The target is the DUF892 family protein from Sporomusaceae.

Target sequence: MTVLDKMNFQTSQVFHSMFDKETPNYLEAASLFAIIAQGRHTAAVLSVLYNQARDPGLRKLIKQAIEDQNRPLIERCEKLLQDGGGKLPRFRLSPRELKSESGEYPPEVTLTDEEILISLASMAKAAQMAILGAMQQCYQPNMARVFHDALDSGLDFGYRLMQYALDRGMLPHLEKIEH

Starting binder sequence: DDDFEFMLENLVRLLLVYDDGDGGDDDDRKRILKIAVRIFLAVALQNGELSPEEIKELAKKAEKQLQ

Here is the predicted structure of the unmutated complex.
Amino acid sequence: MTVLDKMNFQTSQVFHSMFDKETPNYLEAASLFAIIAQGRHTAAVLSVLYNQARDPGLRKLIKQAIEDQNRPLIERCEKLLQDGGGKLPRFRLSPRELKSESGEYPPEVTLTDEEILISLASMAKAAQMAILGAMQQCYQPNMARVFHDALDSGLDFGYRLMQYALDRGMLPHLEKIEH
Amino acid sequence: DDDFEFMLENLVRLLLVYDDGDGGDDDDRKRILKIAVRIFLAVALQNGELSPEEIKELAKKAEKQLQ
């Protein structure tokens, strides 16, 4: 192997990294697939929680989870997977229309605002752990940036959940969300 | 349906991550599982997969199992 061959190899690796159009490896693709799949099911759940929540502050937080956290993450992960030639997971569940007012539900499926908050906090914690795990397995810089930005935004959201819980005296169930 | 079964399993797993971190007692675990079942049934009802009568039946079975 000549010096020129070594230089061309190193240049090619740097060039691909800078332009970031390489196919994700199987571990990266599996992480994207799993995050998308979990995110689609979360979207269906969040719409139900939003439509049952009564307190305006809680409804605002759930809407932020839908619009500012879950949807952007799914969209960016789907783009990364498709740009790399991967196929999107197939889903039959869809998020429901967000209603301007809390609806009436059978008692068997009705949640209190406290129960909704617990669910929202647990799902946020699980999402951050999944994002952190995916970020630790990334070799591609722009993919790692997507997860890093999502994690930062998610941690900010977690602090808003805690502030809400503090204001409502619901802290004990959220102590493990902050780290 | 495979999608709903996967959703229930994933929802229960996500909610129990909260419980595992606290080492909660049986009452806390049962409360979390009841919440997960209610969310699952609510999603199934709104998606048209289960009737209100089926919701009542499944809710009774779940409550008995969580005793």
């Amino acid at each position: 192997m000549t010096v020129l061959d070594k230089m061309n190899f190193q240049t090619s690796q740097v060039f691909h990294s800078m332009f970031d159009k390489e196919t994700p490896n199987y571990l990266e693709a599996a992480s994207l697939f799993a995050i998308i799949a979990q995110g689609r099911h979360t979207a269906a759940v969040l719409s139900v929680l939003y439509n049952q929540a009564r307190d305006p502050g809680l409804r605002k937080l759930i809407k932020q989870a839908i619009e500012d956290q879950n949807r952007p993450l799914i969209e960016r992960c789907e783009k990364l997977l498709q740009d790399g030639g991967g196929k999107l997971p197939r889903f039959r569940l869809s998020p429901r229309e967000l209603k301007s007012e809390s609806g009436e539900y059978p008692p068997e499926v009705t949640l209190t605002d406290e129960e909704i908050l617990i669910s929202l906090a647990s799902m946020a914690k699980a999402a951050q752990m999944a994002i952190l795990g995916a970020m630790q397995q990334c070799y591609q810089p722009n993919m790692a940036r997507v997860f890093h930005d999502a994690l930062d935004s998610g941690l900010d959201f977690g602090y808003r959940l805690m502030q809400y819980a503090l204001d409502r005296g619901m802290l004990p169930h959220l102590e493990k969300i902050e780290h | 349906d495979d999608d709903f079964e996967f959703m229930l399993e994933n929802l229960v797993r996500l909610l129990l991550v909260y419980d595992d971190g606290d080492g909660g007692d049986d009452d806390d675990r049962k409360r979390i599982l009841k919440i997960a079942v209610r969310i699952f049934l609510a999603v199934a009802l709104q998606n048209g997969e289960l009737s209100p009568e089926e919701i009542k039946e499944l809710a009774k079975k779940a409550e008995k199992q969580l005793q």

Every structure and every binding outcome described here came from a structure prediction model; none of it was measured in a laboratory.

Trial 1 combined four replacements in the starting binder: Leu14→Ile/Arg38→Asn/Glu49→Gln/Lys56→Tyr. Together they were predicted to be neutral, and the starting design was kept. On helix 1, Leu14 had packed against target Gln38 and Ala126; Ile14 touched Ser122, Met123 and Ala126 instead. On helix 2, Arg38 had formed a salt bridge with target Glu115, which uncharged Asn could not do, though Asn still rested on Val109 and Leu111. Tyr56, on helix 3, stayed against target Glu108 as Lys56 had, while the slight contact of loop residue Glu49 with target Arg92 disappeared. The lost salt bridge was perhaps offset elsewhere.

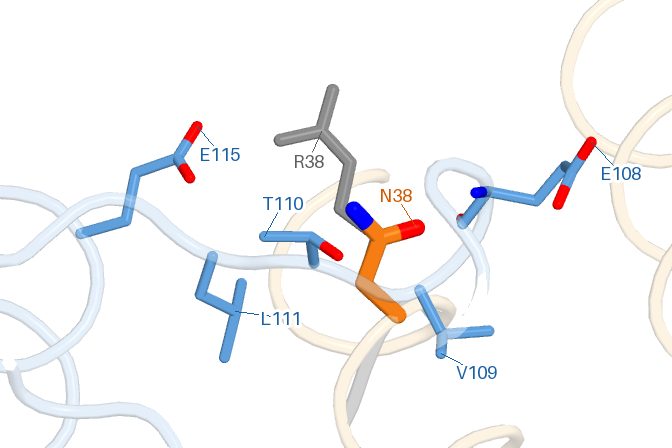
Close-up of Arg38→Asn, with the old side chain in gray, the new one in orange, and target residues including Val109, Leu111 and Glu115 in blue. Each close-up shows one of several predicted models, with close polar atoms joined by dashes; the text follows the consensus of the predictions, so the two can differ.

Trial 2 tested Asp1→Glu/Ala42→Arg/Gln46→Thr/Glu49→Ala. Predicted affinity decreased, so the set was dropped. Ala42, on helix 2, had sat against target Val109, and nearby Gln46 had packed on Arg96 and Tyr105 while hydrogen bonding to both. Asp1 and Glu49 had made only marginal contact with Arg92. None of the new side chains could be placed reliably, so the contacts cannot explain the drop. One possibility is that long, charged Arg did not suit the space occupied by small Ala42.

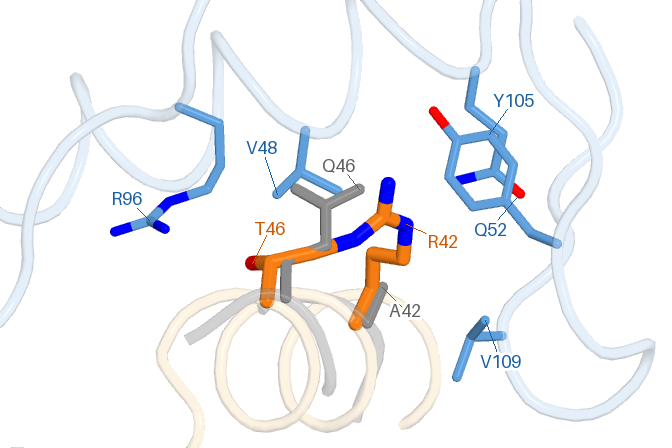
Close-up of Ala42→Arg and Gln46→Thr, with target residues Val48, Gln52, Arg96, Tyr105 and Val109.

Trial 3 paired Ile35→Leu/Ala42→Arg, both on helix 2. This pair was predicted to be deleterious and was not carried forward. Ile35 had packed on target Glu115 and Ala42 on Val109, but again the model gave no dependable position for either new residue. Arg42 had now appeared in two losing sets, which fits the idea that its bulk or charge was unwelcome there, although neither trial tested it alone.

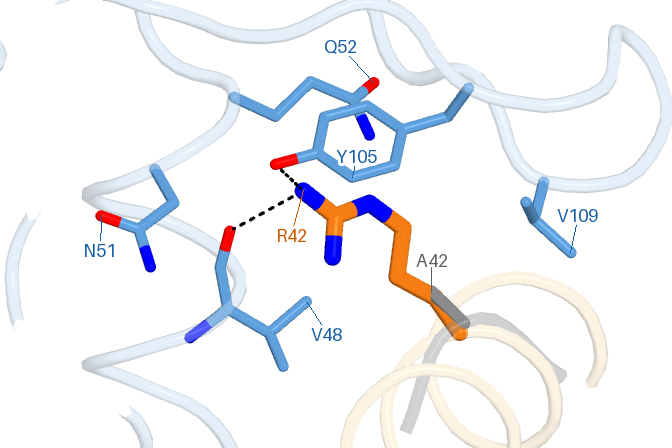
Close-up of Ala42→Arg, with target residues Val48, Asn51, Gln52, Tyr105 and Val109.

Trial 4 joined Asp3→Tyr on helix 1 with Tyr18→Leu in the following loop. The outcome was predicted to be neutral, and the best design so far did not change. The side chain of Asp3 had hydrogen bonded to the backbone of target Arg92; Tyr3 held no stable contact. Tyr18 had packed on Ser122 and His173 and hydrogen bonded to His173, whereas Leu18, with no polar group on its side chain, kept only Ser122. These losses apparently cost little, or were balanced by shifts such as a new hydrogen bond from Gln46 to target Ser47.

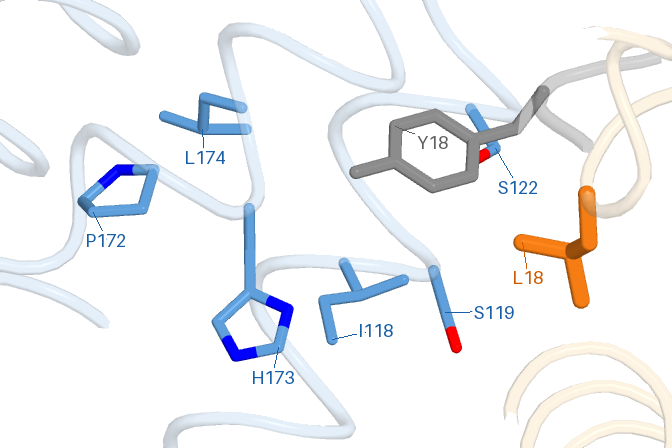
Close-up of Tyr18→Leu, with target residues including Ser119, Ser122 and His173.

Trial 5 made the replacements Phe4→Met/Glu49→Gln. Predicted affinity was essentially unchanged, and the pair was set aside. Met4, on helix 1, still packed on target Leu93 as Phe4 had, plausibly because both side chains are large and nonpolar. In the loop, Glu49 had only grazed Arg92, and Gln49 only grazed Leu93.

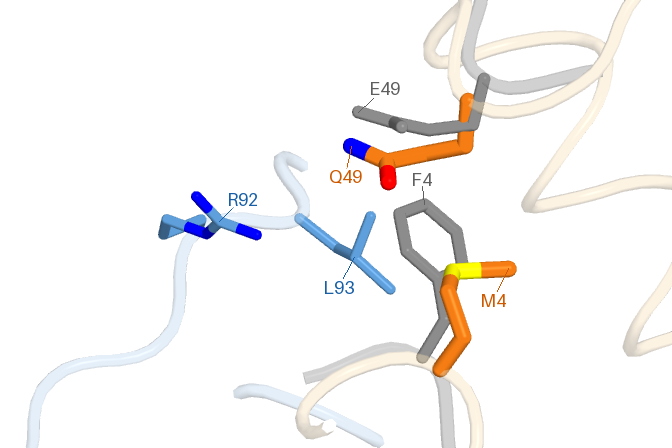
Close-up of Phe4→Met and Glu49→Gln, with target residues Arg92 and Leu93.

Trial 6 tried Gln46→Asn/Lys56→Arg, which was also predicted to be neutral and was not adopted. Asn46 kept the hydrogen bond between the binder's own backbone and target Arg96, and a hydrogen bond to Tyr105, but no longer packed on Tyr105. Arg56 remained against Glu108. Both replacements preserved the original character, polar at 46 and positive at 56, which may be why little changed.

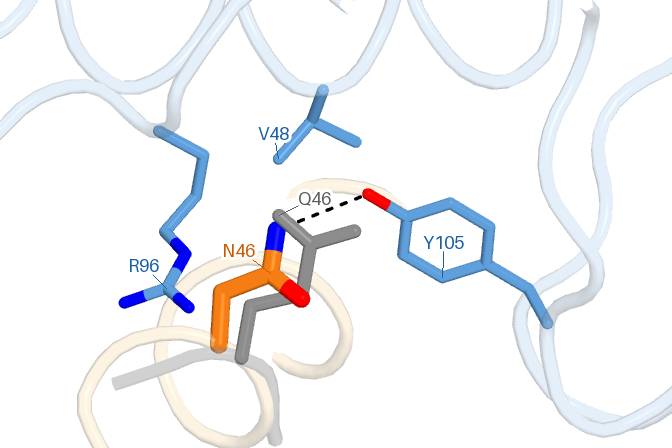
Close-up of Gln46→Asn, with target residues Val48, Arg96 and Tyr105.

Trial 7 brought together Asp3→Glu/Arg31→Tyr. The pair was predicted to be beneficial and became the best design so far. Where Asp3 had made one hydrogen bond to the backbone of target Arg92, Glu3 bonded to the backbone of both Arg92 and Leu93 and packed on Phe91, Arg92 and Leu93. The longer acidic side chain probably reached more of this loop. On helix 2, Arg31 gave up a salt bridge with Glu114, and Tyr31 packed on Ile118 instead. The gain cannot be divided between the two.

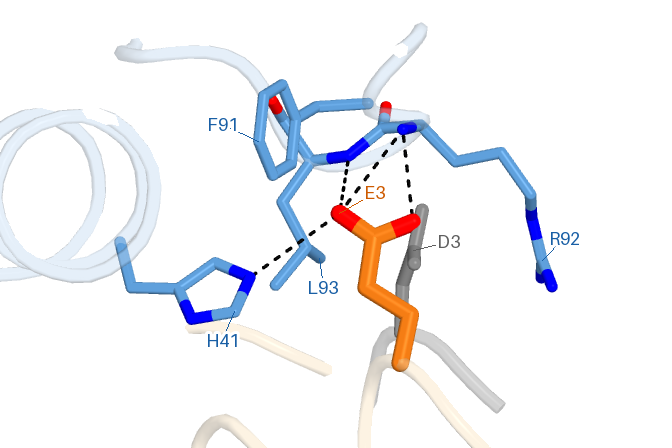
Close-up of Asp3→Glu, with target residues His41, Phe91, Arg92 and Leu93.

Trial 8 altered that design with Glu3→Leu/Tyr18→Phe/Asp28→Tyr/Leu45→Lys. Predicted affinity decreased, and the set was rejected. Leu3 lost every contact Glu3 had made, as might be expected of a side chain that cannot hydrogen bond. Phe18 stayed on target Lys125 and added Met129. On helix 2, Tyr28 gave up a salt bridge with Lys176, while Lys45 still touched Pro106. With four replacements at once, the blame cannot be assigned.

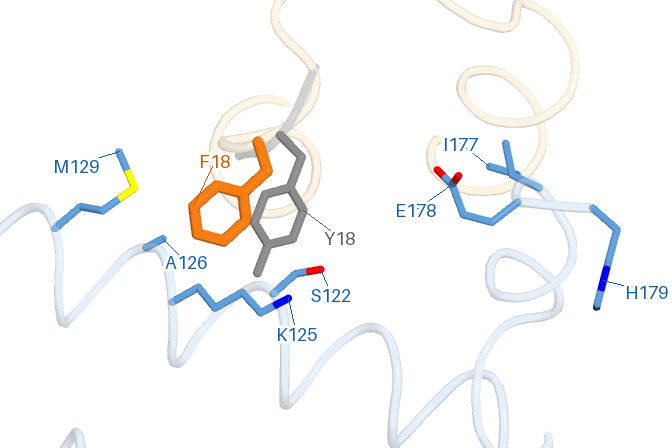
Close-up of Tyr18→Phe, with target residues including Ser122, Lys125, Ala126 and Met129.

Trial 9 exchanged two neighbors on helix 1, Leu14→Asn/Leu15→Phe. The result was predicted to be neutral, leaving the best design so far in place. Asn14 kept target Ala126 but lost Gln38 and Met123, consistent with its shorter, polar side chain. Phe15 held Ser119 and exchanged Met123 for Ser122. A new salt bridge from Glu3 to Arg92 and a hydrogen bond from Asn10 to Gln38 may have compensated.

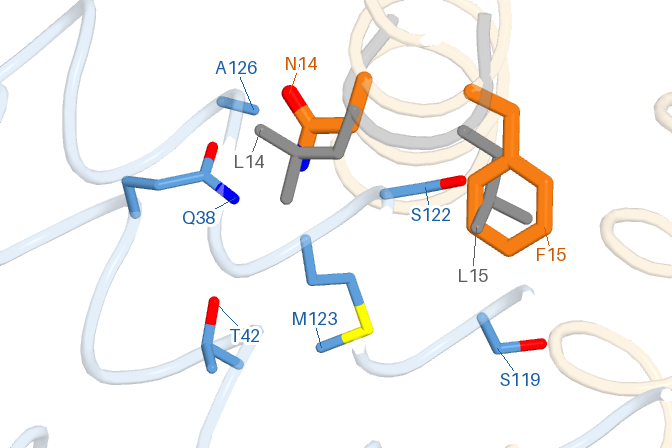
Close-up of Leu14→Asn and Leu15→Phe, with target residues including Gln38, Ser119, Ser122, Met123 and Ala126.

Trial 10 introduced Tyr18→Glu/Ile35→Leu. It was predicted to be beneficial, and both replacements were carried forward. Tyr18 had packed on target Lys125; Glu18 packed there too, added Ser122, and formed a salt bridge with Lys125. Opposite charges offer a plausible reason for the gain. Leu35 stayed on Glu115 as Ile35 had, so its contribution, if any, is unclear.

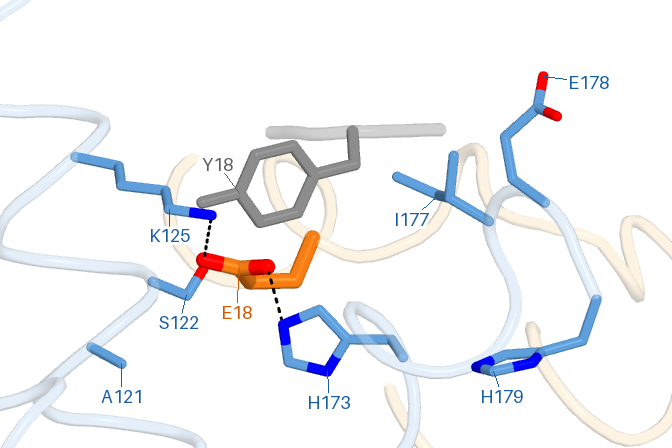
Close-up of Tyr18→Glu, with target residues including Ser122, Lys125 and His173.

Trial 11 placed two larger nonpolar side chains near the end of helix 2, Ala44→Phe/Glu49→Ile. Predicted affinity decreased, and neither was kept. Phe44 packed on target Leu93, which Ala44 had only brushed. Glu49, by now in a salt bridge with Arg92, was replaced by an Ile that cannot form one and merely skimmed Leu93. That lost charge pairing may have outweighed the added nonpolar contact.

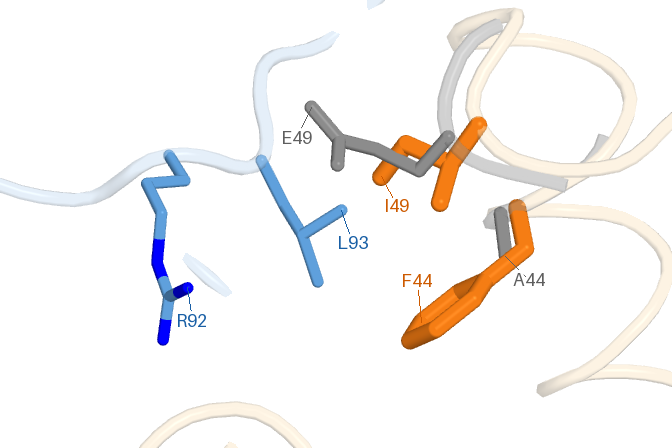
Close-up of Glu49→Ile and Ala44→Phe, with target residues Arg92 and Leu93.

Trial 12 changed helix 1 with Met7→Leu/Asn10→Ser and was predicted to be deleterious, so the design stood. Leu7 kept the same partners as Met7, target His41 and Leu93. Asn10 had lightly touched His41, and Ser10 lightly touched Gln38. More distant contacts were lost, including hydrogen bonds from Gln46 to Asn51 and from Asn47 to the backbone of Ser94, but the contacts at the replaced positions do not explain the drop.

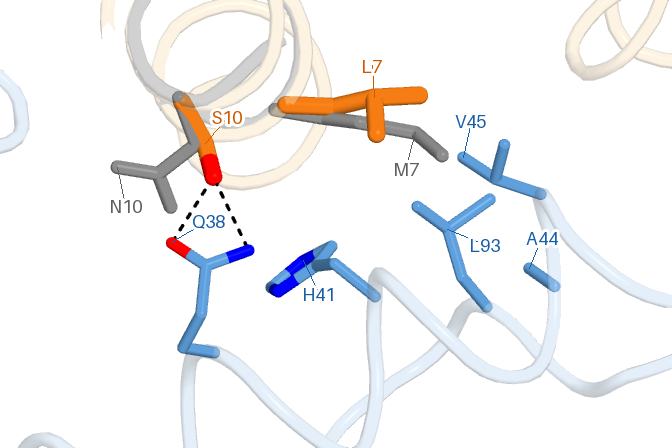
Close-up of Met7→Leu and Asn10→Ser, with target residues including Gln38, His41 and Leu93.

Trial 13 repeated Met7→Leu, this time beside Gln46→Ala. The pair was predicted to be neutral and was not carried forward. Leu7 again matched Met7's contacts. Gln46 had hydrogen bonded to target Ser47, Asn51 and Tyr105 and packed on Val48 and Arg96; Ala46 kept only Arg96, through packing and a bond from its backbone. Since small Ala lost so much without a predicted penalty, those polar contacts may have contributed little.

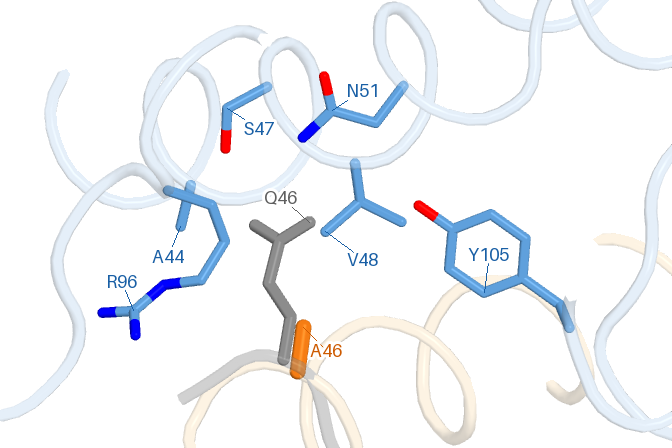
Close-up of Gln46→Ala, with target residues including Ser47, Val48, Asn51, Arg96 and Tyr105.

Trial 14 combined Leu15→Phe/Leu45→Val. Predicted affinity decreased sharply, and the pair was discarded. Phe15 packed on target Ser119, Ser122 and Met123, though its backbone lost a hydrogen bond to Ser122. On helix 2, Leu45 had packed on Pro106, and the smaller Val45 lost that contact. Because Phe15 had been part of a neutral pair earlier, Val45 is the likelier culprit, but this was not isolated.

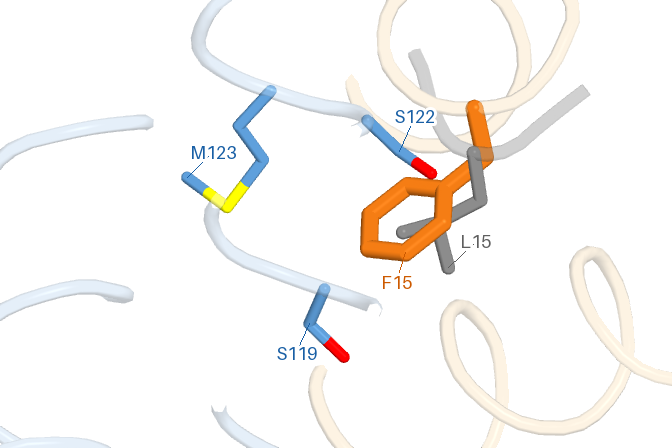
Close-up of Leu15→Phe, with target residues Ser119, Ser122 and Met123.

Trial 15 applied Phe6→Tyr/Leu14→Ile/Glu18→Asp/Pro52→Glu. The group was predicted to be beneficial and became the best design so far. Tyr6 kept target His41 and Phe91 but left Ala37. Ile14 kept Gln38, Met123 and Ala126, and Asp18 preserved the salt bridge with Lys125, as its negative charge would allow. On helix 3, Glu52 packed on Pro106, where Pro52 had made no lasting contact. No single replacement can claim the gain.

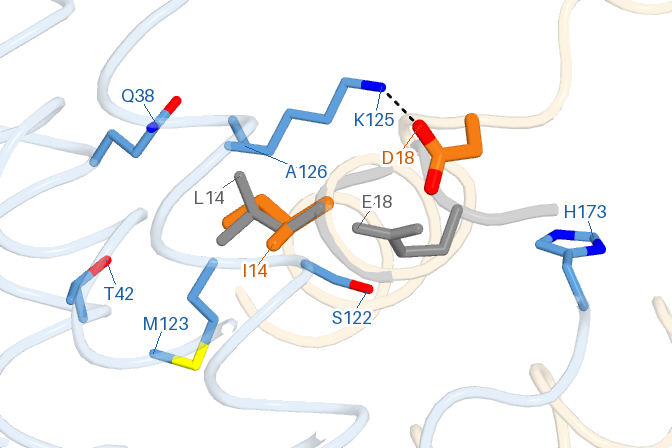
Close-up of Leu14→Ile and Glu18→Asp, with target residues including Gln38, Met123, Lys125 and Ala126.

Trial 16 tested Asp1→Asn/Phe4→Met/Val17→Arg/Val43→Ile. It was predicted to be strongly deleterious and was rejected. Asn1 and Met4 kept the earlier contacts with Arg92 and Leu93, respectively. Val17, in the loop after helix 1, had packed on target Ser122, Lys125, Ala126 and Met129; Arg17 lost all four, perhaps because its positive charge was poorly matched to a site containing Lys125. Ile43, on helix 2, lost Leu93 but held Ala44, Val45 and Val48.

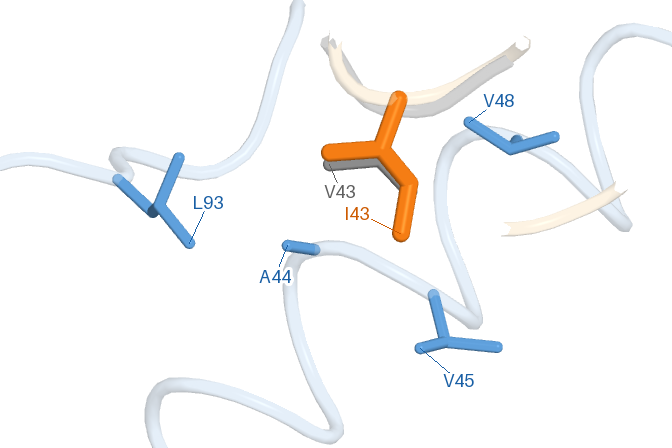
Close-up of Val43→Ile, with target residues Ala44, Val45, Val48 and Leu93.

Trial 17 assembled Phe4→Ala/Met7→Leu/Gln46→Lys/Ala59→Ser. Predicted affinity decreased, and the best design so far was retained. Ala4 was probably too small to replace Phe4's packing on target Leu93. Leu7 and Ser59 kept their predecessors' partners, the latter being Glu108. Lys46 packed on Val48, Arg96 and Tyr105 but lost the side-chain hydrogen bonds to Ser47, Asn51 and Tyr105. The separate effects remain unknown.

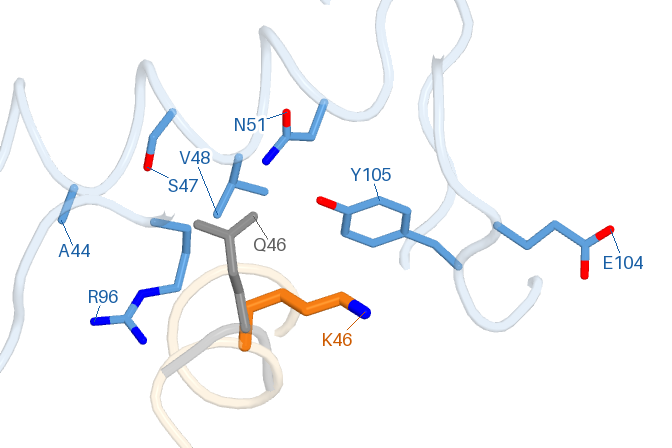
Close-up of Gln46→Lys, with target residues including Ser47, Val48, Asn51, Arg96 and Tyr105.

The overall best was therefore the design from trial 15, predicted to be far better than the starting binder. It carried Asp3→Glu/Phe6→Tyr/Leu14→Ile/Tyr18→Asp/Arg31→Tyr/Ile35→Leu/Pro52→Glu.

Final binder sequence: DDEFEYMLENLVRILLVDDDGDGGDDDDRKYILKLAVRIFLAVALQNGELSEEEIKELAKKAEKQLQ

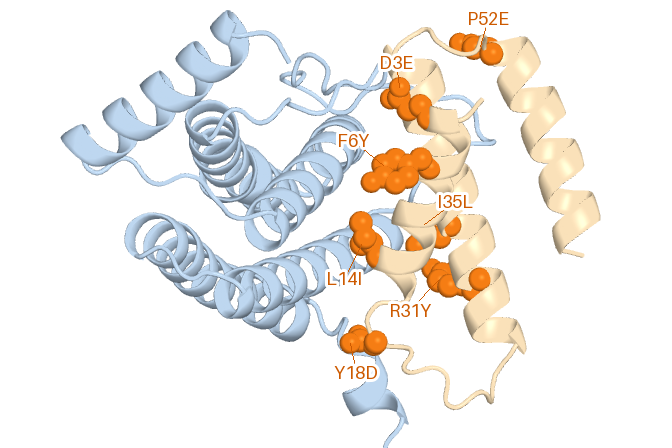
The whole final complex, with the target in pale blue, the binder in pale orange, and the side chains that differ from the start shown as orange spheres.

Taken together, the predictions favored acidic side chains at two places on the binder. Glu3 met the target loop at Phe91, Arg92 and Leu93, and an acid at position 18 paired with target Lys125; both arrived in sets that improved the design. Glu49 could also pair with Arg92. Gln there was tolerated in neutral sets, while Ala and Ile appeared only in losing ones.

The nonpolar positions called for a matched size. Phe4 packed on target Leu93; Met kept that contact, though with mixed outcomes, and Ala lost it. Val17 covered Ser122, Lys125, Ala126 and Met129, and Leu45 covered Pro106. Small Ala42 fitted beside Val109, and Val43 lay against Ala44, Val45, Val48 and Leu93. Ile14 worked well in the final design, but a neutral result with Asn suggests that position 14 was forgiving. So was position 46, where Asn and Ala were both neutral in their sets.

The predictions advise against Arg at 42, present in two losing sets, and they cast suspicion on Arg at 17 and Val at 45, each found in a strongly deleterious set. Leu at 3 and Lys at 46 also look unpromising. Most of these replacements were tested in company, so they are best treated as leads to test singly rather than settled rules.